The target is a DUF4867 family protein from Salmonella enterica.

Target sequence: MIKQIKAQQLTAESFSHFGTFYDFESRQGFPLRGDGFLYFPDKIIADSVTRVGYSLLTVERRYPLLIKVIEFHKATWEIIMPLNDDAVIHVSPPSAGRINTDESQAFIVPARTLVKINTGVWHFAPIPVNKEELQALIILPEATYMNDCLVETLHESQQFEIII

Starting minibinder sequence: MRVEVEPVVKLSEGKYKVGDEIMTELQVKQYVAMLALFGDDDTEEEVRSNAPEEVWEELKPVFRRARANRRVRR

The two are predicted to dock like this:
């Protein structure tokens, strides 16, 4: 039997163990206002002592949304921003060893919401909610997939289906 | 996971062609690492067979190191 995880609303409380986010459509917080512009500085901050890469990821919707592979980064955050659709992002708390997907959660991330996933948090590619293809901005230190990526192919007992 | 493997050739020191793209040494090494992390059991042979022997010998340590960062259940 494949367990099911319902995608939930993204809130600061519910996401706090996995990372931070800012919805650029919300325009919340204090802006700098000037003639013809508004500027919302520093809504998400990411530390880096290395060069940073900016990448496009495209993801096709699959049926069913069965999660068989996950990853994490030992030494870096990861930033994901859905561009053209809302996306599901699924996460699990950092672990010293094997993942336990009983702790996995899934979140609906609105388009143009920037999410910063904490170092060590298990995750994988975001999933389109409404469209057949999601386009997402991915920001990581340069060459993270060579330098700092660990991947697990889940045993059948740990696989899960996301219900949107 | 099924990944598509492009031919890899070395054009000159530090300069590679991957499919139709020109890549630096760091770029081709990350490409190979991603293939190793996300590919399947056939991927190593696909990479080997799509590159000249001397190029594969350069990339093999990167592939094998990335594969070691992957856990496959049985």
């Amino acid at each position: 039997m494949i367990k099911q995880i319902k995608a939930q609303q993204l809130t600061a409380e519910s996401f706090s163990h996995f990372g931070t986010f800012y919805d650029f459509e919300s325009r919340q917080g204090f802006p700098l206002r000037g003639d013809g512009f508004l500027y919302f500085p520093d809504k998400i901050i990411a530390d880096s002592v290395t060069r940073v890469g900016y990448s496009l990821l495209t993801v096709e919707r699959r049926y069913p949304l069965l999660i068989k592979v996950i990853e994490f980064h030992k030494a870096t955050w990861e930033i994901i921003m859905p561009l053209n659709d809302d996306a599901v992002i699924h996460v699990s708390p950092p672990s010293a060893g094997r993942i336990n997907t009983d702790e996995s959660q899934a979140f609906i991330v609105p388009a143009r919401t920037l999410v910063k996933i904490n170092t060590g948090v298990w995750h994988f590619a975001p999933i389109p909610v409404n469209k057949e293809e999601l386009q997402a901005l991915i920001i990581l230190p340069e060459a993270t997939y060579m330098n700092d990526c660990l991947v697990e192919t889940l045993h059948e007992s740990q696989q899960f289906e996301i219900i949107i | 996971m099924r990944v598509e493997v492009e031919p890899v050739v070395k054009l000159s020191e530090g300069k590679y062609k991957v499919g139709d793209e020109i890549m630096t040494e760091l770029q081709v090494k990350q490409y190979v690492a991603m293939l190793a992390l996300f590919g399947d059991d056939d991927t190593e042979e696909e990479v080997r067979s799509n590159a000249p022997e001397e190029v594969w010998e350069e990339l093999k340590p990167v592939f094998r190191r990335a594969r070691a960062n992957r856990r496959v259940r049985r």

Every structure and binding outcome here is a computed prediction, and none has been measured.

## Leu26→Ala

Against the target, the Leu26→Ala variant is predicted to perform worse than the parent sequence, here the starting design. Leu26 sits in the binder's first helix and rests against the target's Glu142, Ala143 and Met146. Alanine keeps none of these contacts, and farther off, the salt bridge from binder Arg71 to target Glu152 disappears too. A methyl group is probably too small to cover this patch, so leucine stays.

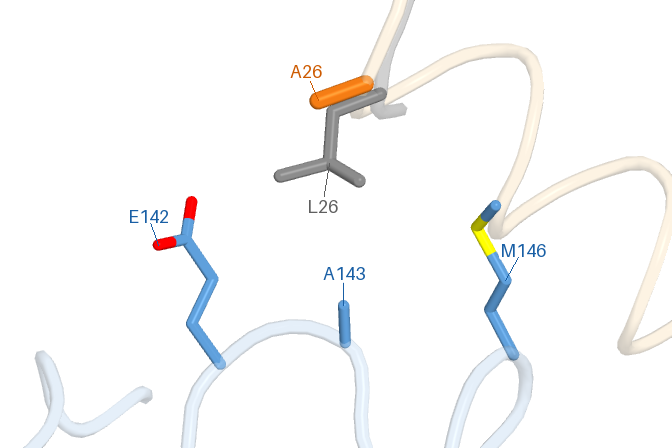
Leu26→Ala beside target Glu142, Ala143 and Met146, with the old side chain in gray, the new one in orange and target residues in blue. Dashes in these pictures mark polar contacts in a single prediction; a bond that most other predictions lack is treated as absent in the text.

## Tyr31→Phe

With Tyr31→Phe, affinity for the target will probably increase. This first-helix position makes no lasting contact with the target as either residue. Elsewhere, binder Val62 in the third helix comes to lie against target Met146, while binder Arg73 loses touch with target His155. Removing the hydroxyl may let the binder's helices settle differently, though the contacts do not establish that. Phe31 is carried forward in the parent sequence.

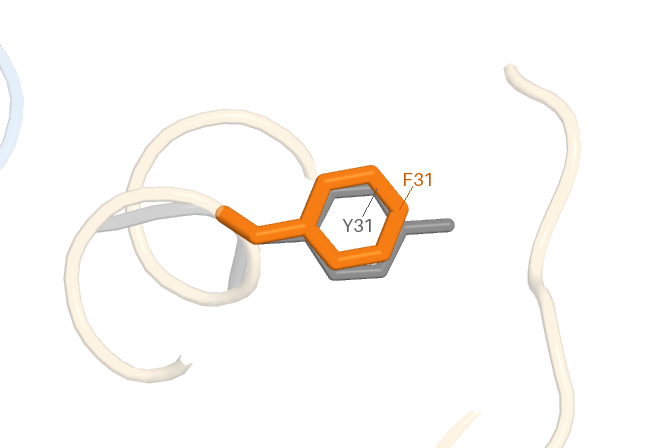
Tyr31→Phe, with no target residue near enough to be drawn.

## Arg70→His

The predicted verdict on the Arg70→His variant is an improved binder. Position 70 lies in the binder's last strand, which pairs backbone to backbone with the target strand carrying Val151 and Thr153. Arginine only leans on Val151, whereas histidine keeps that contact and adds a hydrogen bond to Thr153.

The pairing also extends: binder Val72 meets Thr153, and binder Arg73 forms a backbone hydrogen bond with that threonine and regains His155. A compact polar ring seems to help the strands lie together. His70 joins the parent sequence.

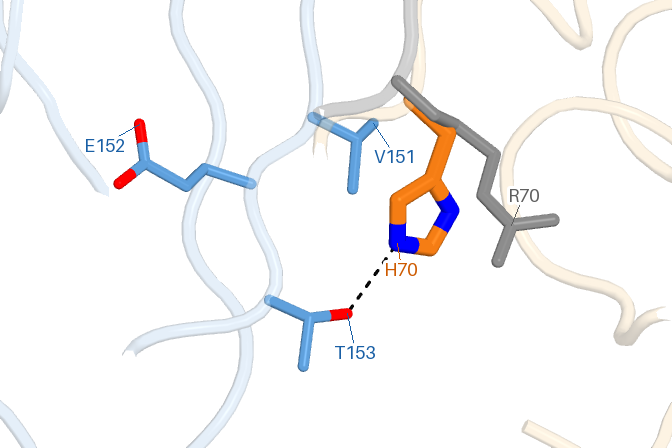
Arg70→His beside target Val151, Glu152 and Thr153.

## Leu26→Lys

If we introduce Leu26→Lys, we can expect looser binding. Lysine still lies against target Glu142 and forms a salt bridge with it, but gives up leucine's contacts with Ala143 and Met146. Its positive charge also comes close to that of target Arg51. Repulsion and the loss of nonpolar character plausibly outweigh the new ion pair, a reminder to check what surrounds an inviting acidic residue. The change is dropped.

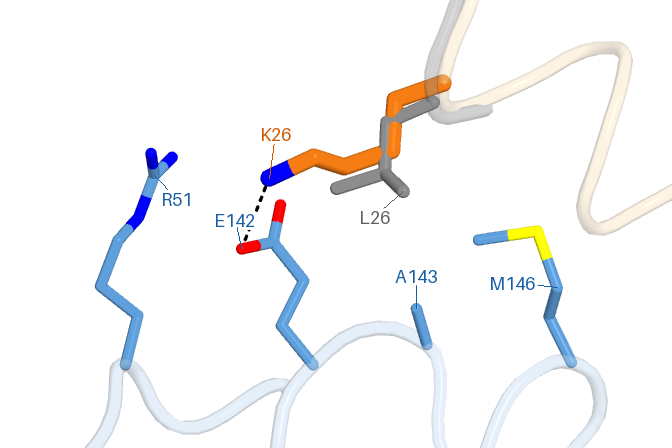
Leu26→Lys beside target Arg51, Glu142, Ala143 and Met146.

## Gln30→Asp

Modeling suggests that, upon Gln30→Asp, the binder gains affinity for the target. From the first helix, glutamine touches target Ala143 and Tyr145 and hydrogen-bonds to the backbone of Thr144 and Tyr145. Aspartate touches Ala143 and Met146, and its hydrogen bonds shift along to the backbone of Tyr145 and Met146.

Target residues 144 to 146 form a short helical turn. Backbone NH groups at the start of a helix often lack partners, and a short carboxylate is well suited to capping them, which is a likely source of the gain. Asp30 becomes part of the parent sequence.

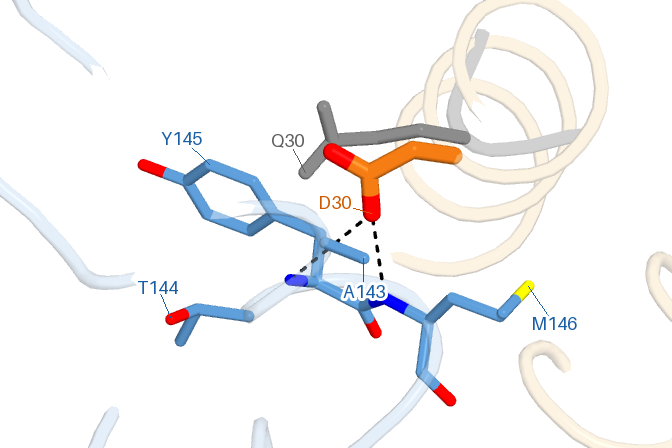
Gln30→Asp beside target Ala143, Thr144, Tyr145 and Met146.

## Leu26→Ile

The Leu26→Ile variant's affinity probably stays level with that of the parent sequence. Isoleucine retains only target Glu142 from leucine's patch, while binder Asp30 and Ala33 both pick up contact with target Tyr145, perhaps in compensation. Taken with alanine and lysine, this suggests that a sizeable nonpolar side chain matters more here than leucine's exact contacts. With no gain, leucine remains.

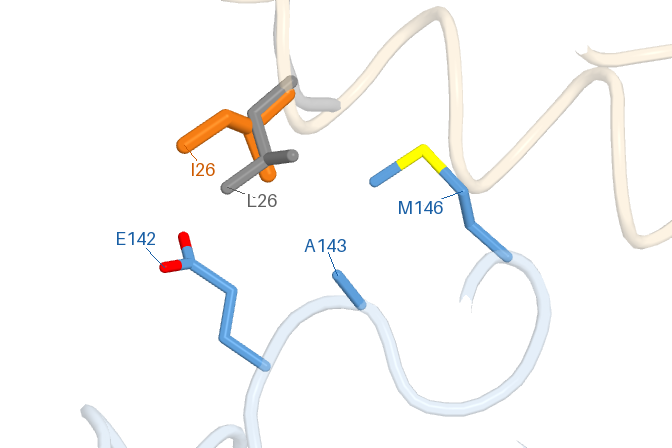
Leu26→Ile beside target Glu142, Ala143 and Met146.

## Leu37→Met

The Leu37→Met form is predicted to perform worse against the target than the parent sequence. Leu37, farther along the first helix, nestles among target Tyr145, Cys149 and Val151. Methionine reaches the same residues, and binder His70 even adds a contact with target Glu152, so the contacts do not account for the decline. Branched leucine may fill this hydrophobic site more snugly than a slender, flexible chain does. Leu37 is kept.

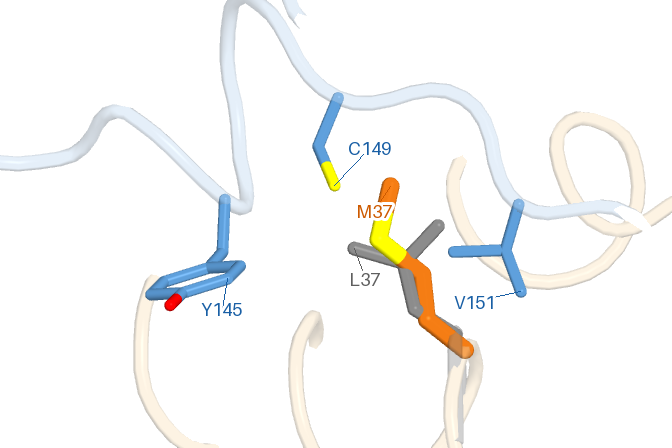
Leu37→Met beside target Tyr145, Cys149 and Val151.

## His70→Trp

In the event of His70→Trp, affinity will probably decrease. Like histidine, tryptophan lies against target Val151 and hydrogen-bonds to Thr153, so no missing contact explains the result. The larger ring may fit less comfortably beside the paired strands. A hydrogen bond to Thr153 is evidently not enough by itself, and the parent sequence retains histidine.

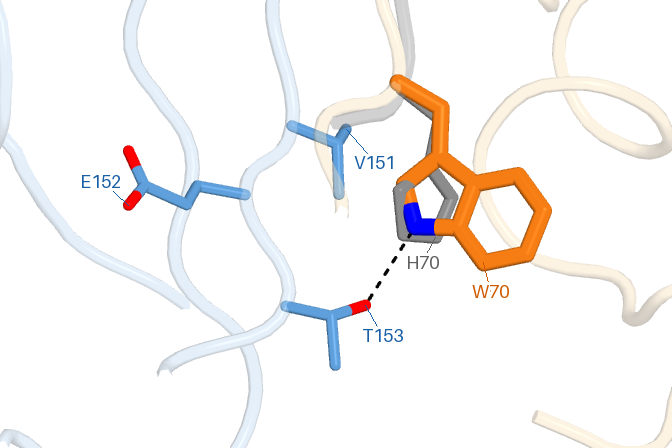
His70→Trp beside target Val151, Glu152 and Thr153.

## Arg74→Gln

For the Arg74→Gln variant, the computed verdict is an equivalent binder. Arg74 is the binder's last residue, just beyond the paired strand, and has a backbone hydrogen bond to target His155. Glutamine only grazes that histidine. Neither the bond nor the positive charge seems to contribute much, as is common at a mobile chain end. The change is not adopted.

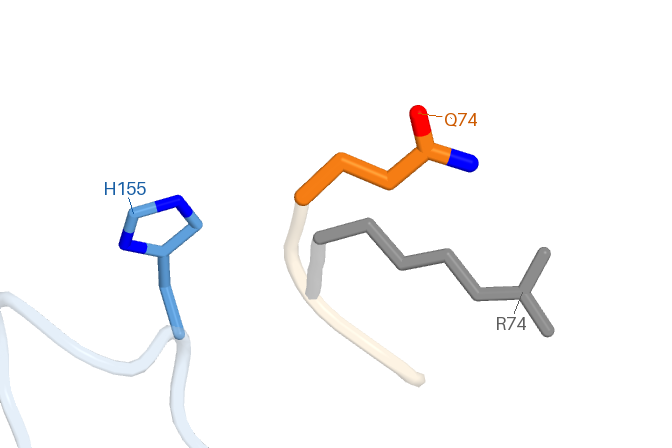
Arg74→Gln beside target His155.

## Arg74→Asn

If we introduce Arg74→Asn, the model shows steady binding. This shorter amide also trades the hydrogen bond to target His155 for a glancing contact, and binder Arg73 no longer rests against target Arg98. That pairing brings like charges together, so its loss may cost little. The tail again looks tolerant, and the parent sequence is unchanged.

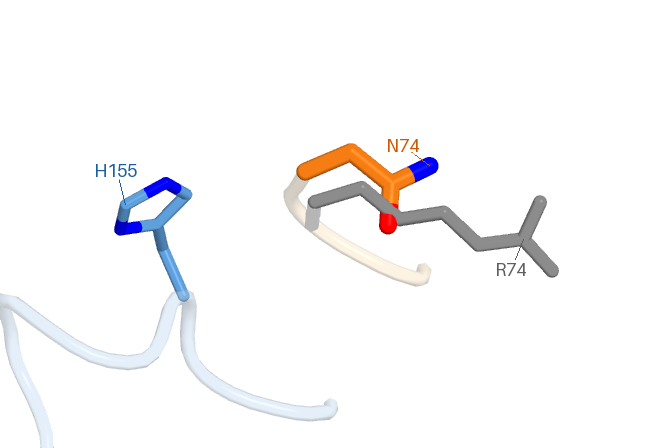
Arg74→Asn beside target His155.

## Ala33→Ser

Modeling suggests that the binder retains its affinity upon Ala33→Ser. Alanine, on the target-facing side of the first helix, touches target Met146. Serine touches both Met146 and Tyr145, but its hydroxyl finds no hydrogen bond with the target. Either small side chain appears to fit, and the extra contact brings no clear benefit. Alanine stays.

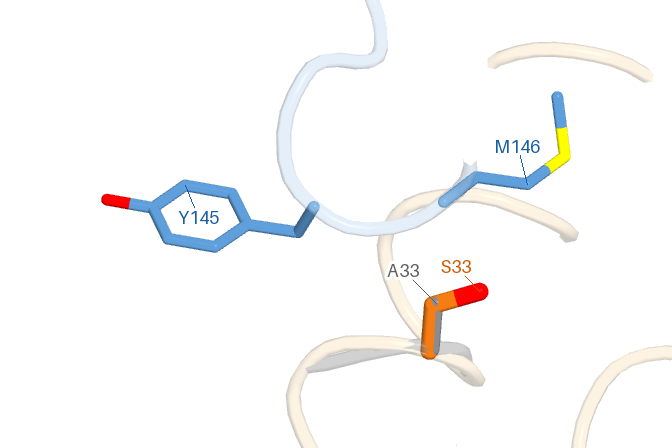
Ala33→Ser beside target Tyr145 and Met146.

## Lys17→Leu

Affinity in the Lys17→Leu variant probably matches that of the parent sequence. Position 17 belongs to the binder's second strand, and neither lysine nor leucine engages the target from there. Swapping a charge for a hydrophobic group thus gives the interface nothing new to use, and the change is set aside.

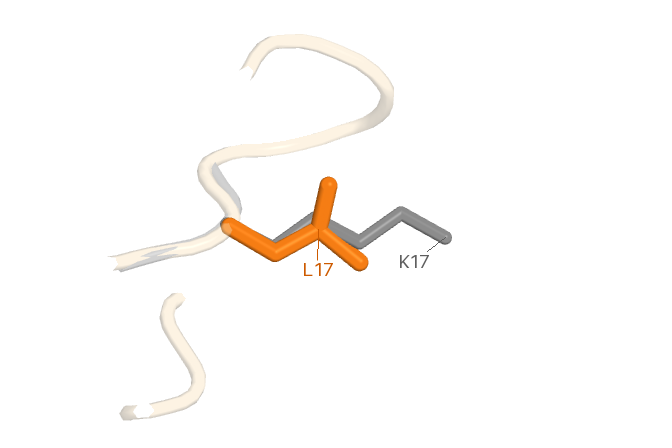
Lys17→Leu, with no target residue close enough to show.

## Met1→Leu

Against the target, the Met1→Leu form is expected to perform on a par with the parent sequence. The binder's N-terminal methionine lies against target Phe124. Leucine preserves that contact and also reaches target Val69. Both side chains suit this nonpolar spot, but added contact from a loop at the chain's end may be too loosely held to matter. Met1 is retained.

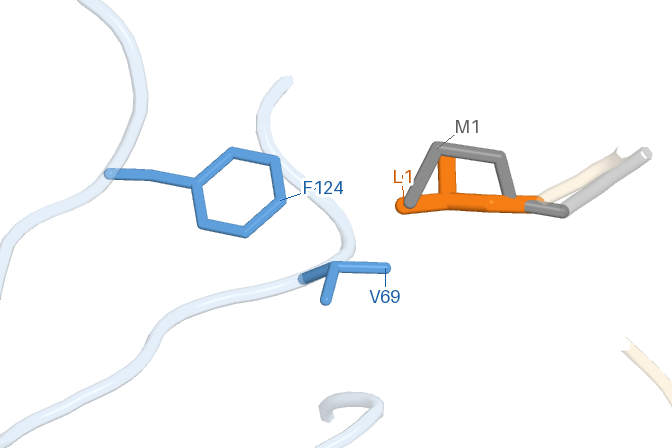
Met1→Leu beside target Val69 and Phe124.

## His70→Arg

With His70→Arg, affinity for the target will probably fall. Restoring the starting residue keeps the contact with target Val151 but removes the hydrogen bond to Thr153. Binder Val72 also parts from Thr153, and binder Arg73 from target Arg98.

This largely mirrors the earlier swap and shows that the predicted preference for histidine persists with Asp30 present. Since arginine lacks the hydrogen bond and tryptophan makes it without benefit, the position probably needs both that bond and a modest size. His70 stays.

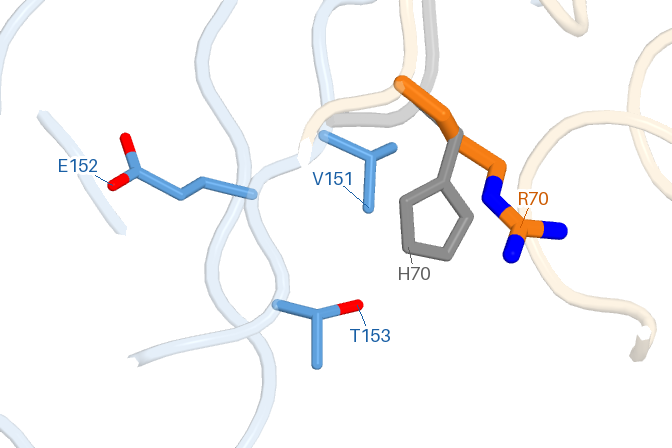
His70→Arg beside target Val151, Glu152 and Thr153.

## Lys29→Phe

The Lys29→Phe variant is predicted to be an equivalent binder. In the parent sequence this first-helix lysine only brushes target Met146, while phenylalanine settles against it. Aromatic rings often pair well with methionine, but Met146 already meets binder Leu26, Asp30, Ala33 and Val62, so further cover may add little. Lysine is kept.

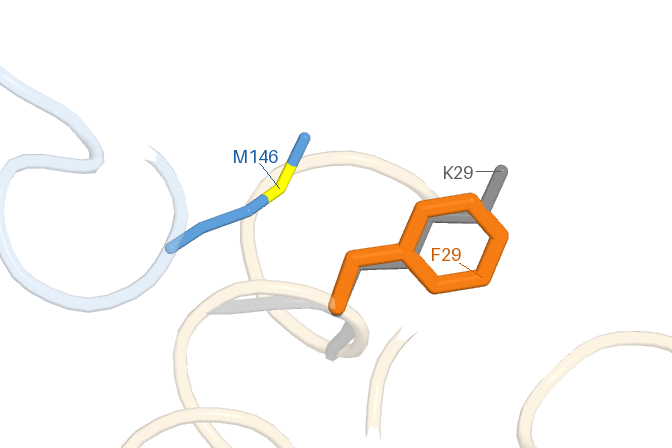
Lys29→Phe beside target Met146.

## Val72→Ile

If we introduce Val72→Ile, we can expect binding to hold steady. Both residues rest against target Thr153 from the binder's last strand, and in the variant binder His70 also touches target Glu152. Valine and isoleucine are both β-branched and comfortable in strands, which probably makes them interchangeable here. The parent sequence keeps valine.

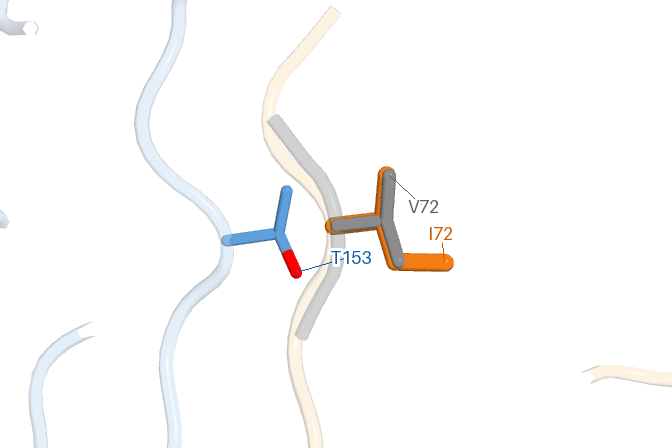
Val72→Ile beside target Thr153.

## Arg74→Lys

Upon Arg74→Lys, the modeled binder keeps its affinity for the target. Lysine preserves both the positive charge and the backbone hydrogen bond to target His155. It fares about the same as glutamine and asparagine, which preserve neither, reinforcing the view that this terminal side chain has little influence. Arg74 remains.

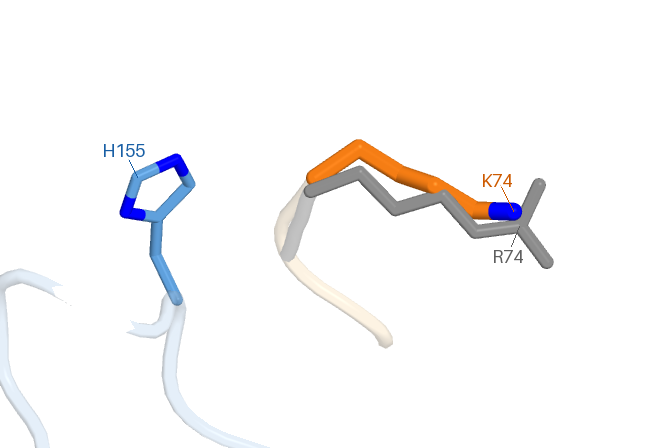
Arg74→Lys beside target His155.

## Lys60→Ala

The Lys60→Ala variant probably stays level with the parent sequence in affinity. Position 60 is in the binder's third helix and, unlike nearby Val62, has no persistent contact with the target before or after the change. Alanine suits a helix and removes nothing the interface appears to need. The change is not carried forward.

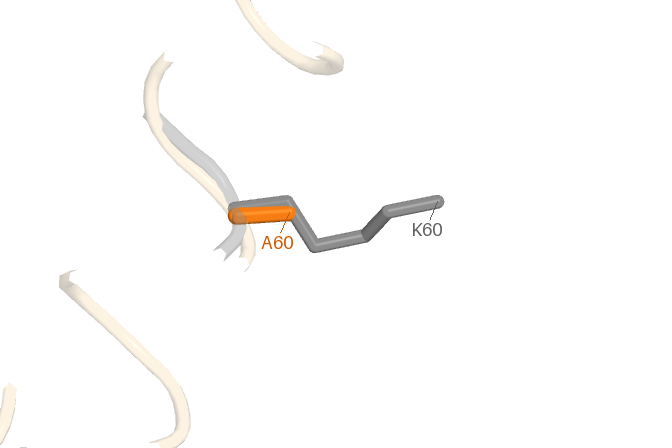
Lys60→Ala, with no target residue within drawing range.

## The resulting design

The best design combines Gln30→Asp, Tyr31→Phe and Arg70→His. It is predicted to bind far better than the starting design, and its interface is modeled with confidence.

Final sequence: MRVEVEPVVKLSEGKYKVGDEIMTELQVKDFVAMLALFGDDDTEEEVRSNAPEEVWEELKPVFRRARANHRVRR

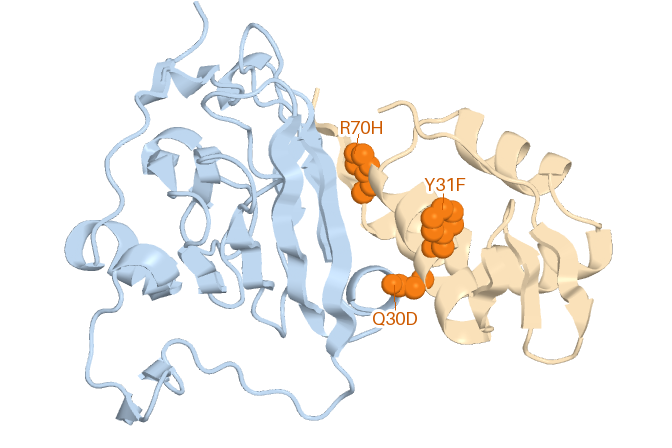
The whole final complex, with the target in pale blue, the binder in pale orange and the side chains that differ from the start as orange spheres.

## What the predictions favor

The predictions favor a binder that lays a helix across the target's Glu142 to Met146 stretch and the hydrophobic surface beside it. On that helix, position 26 wants a sizeable nonpolar residue, leucine or isoleucine, and position 30 favors aspartate, which hydrogen-bonds to the backbone of target Tyr145 and Met146. Alanine or serine serves at 33, and leucine is preferred at 37, against target Tyr145, Cys149 and Val151. Phenylalanine is favored over tyrosine at 31, apparently by an indirect route. Binder Met34 and Phe38 also cover target Tyr145, and binder Val62 meets target Met146, although none of these is varied.

The other anchor is strand pairing, in which the backbones of binder Asn69, Arg71 and Arg73 bond to target Val151 and Thr153. Histidine is the preferred residue at binder position 70, valine or isoleucine works at 72, and Arg73 supplies a salt bridge to target Glu152.

The choices to avoid are alanine at 26, lysine at the same position with its charge near target Arg51, methionine at 37, and arginine or tryptophan at 70. The changes tried at binder positions 1, 17, 29, 60 and 74 make little predicted difference. Added contact alone is a poor guide on this target, where the clearest predicted gains at the interface come from compact polar side chains with well-placed hydrogen bonds.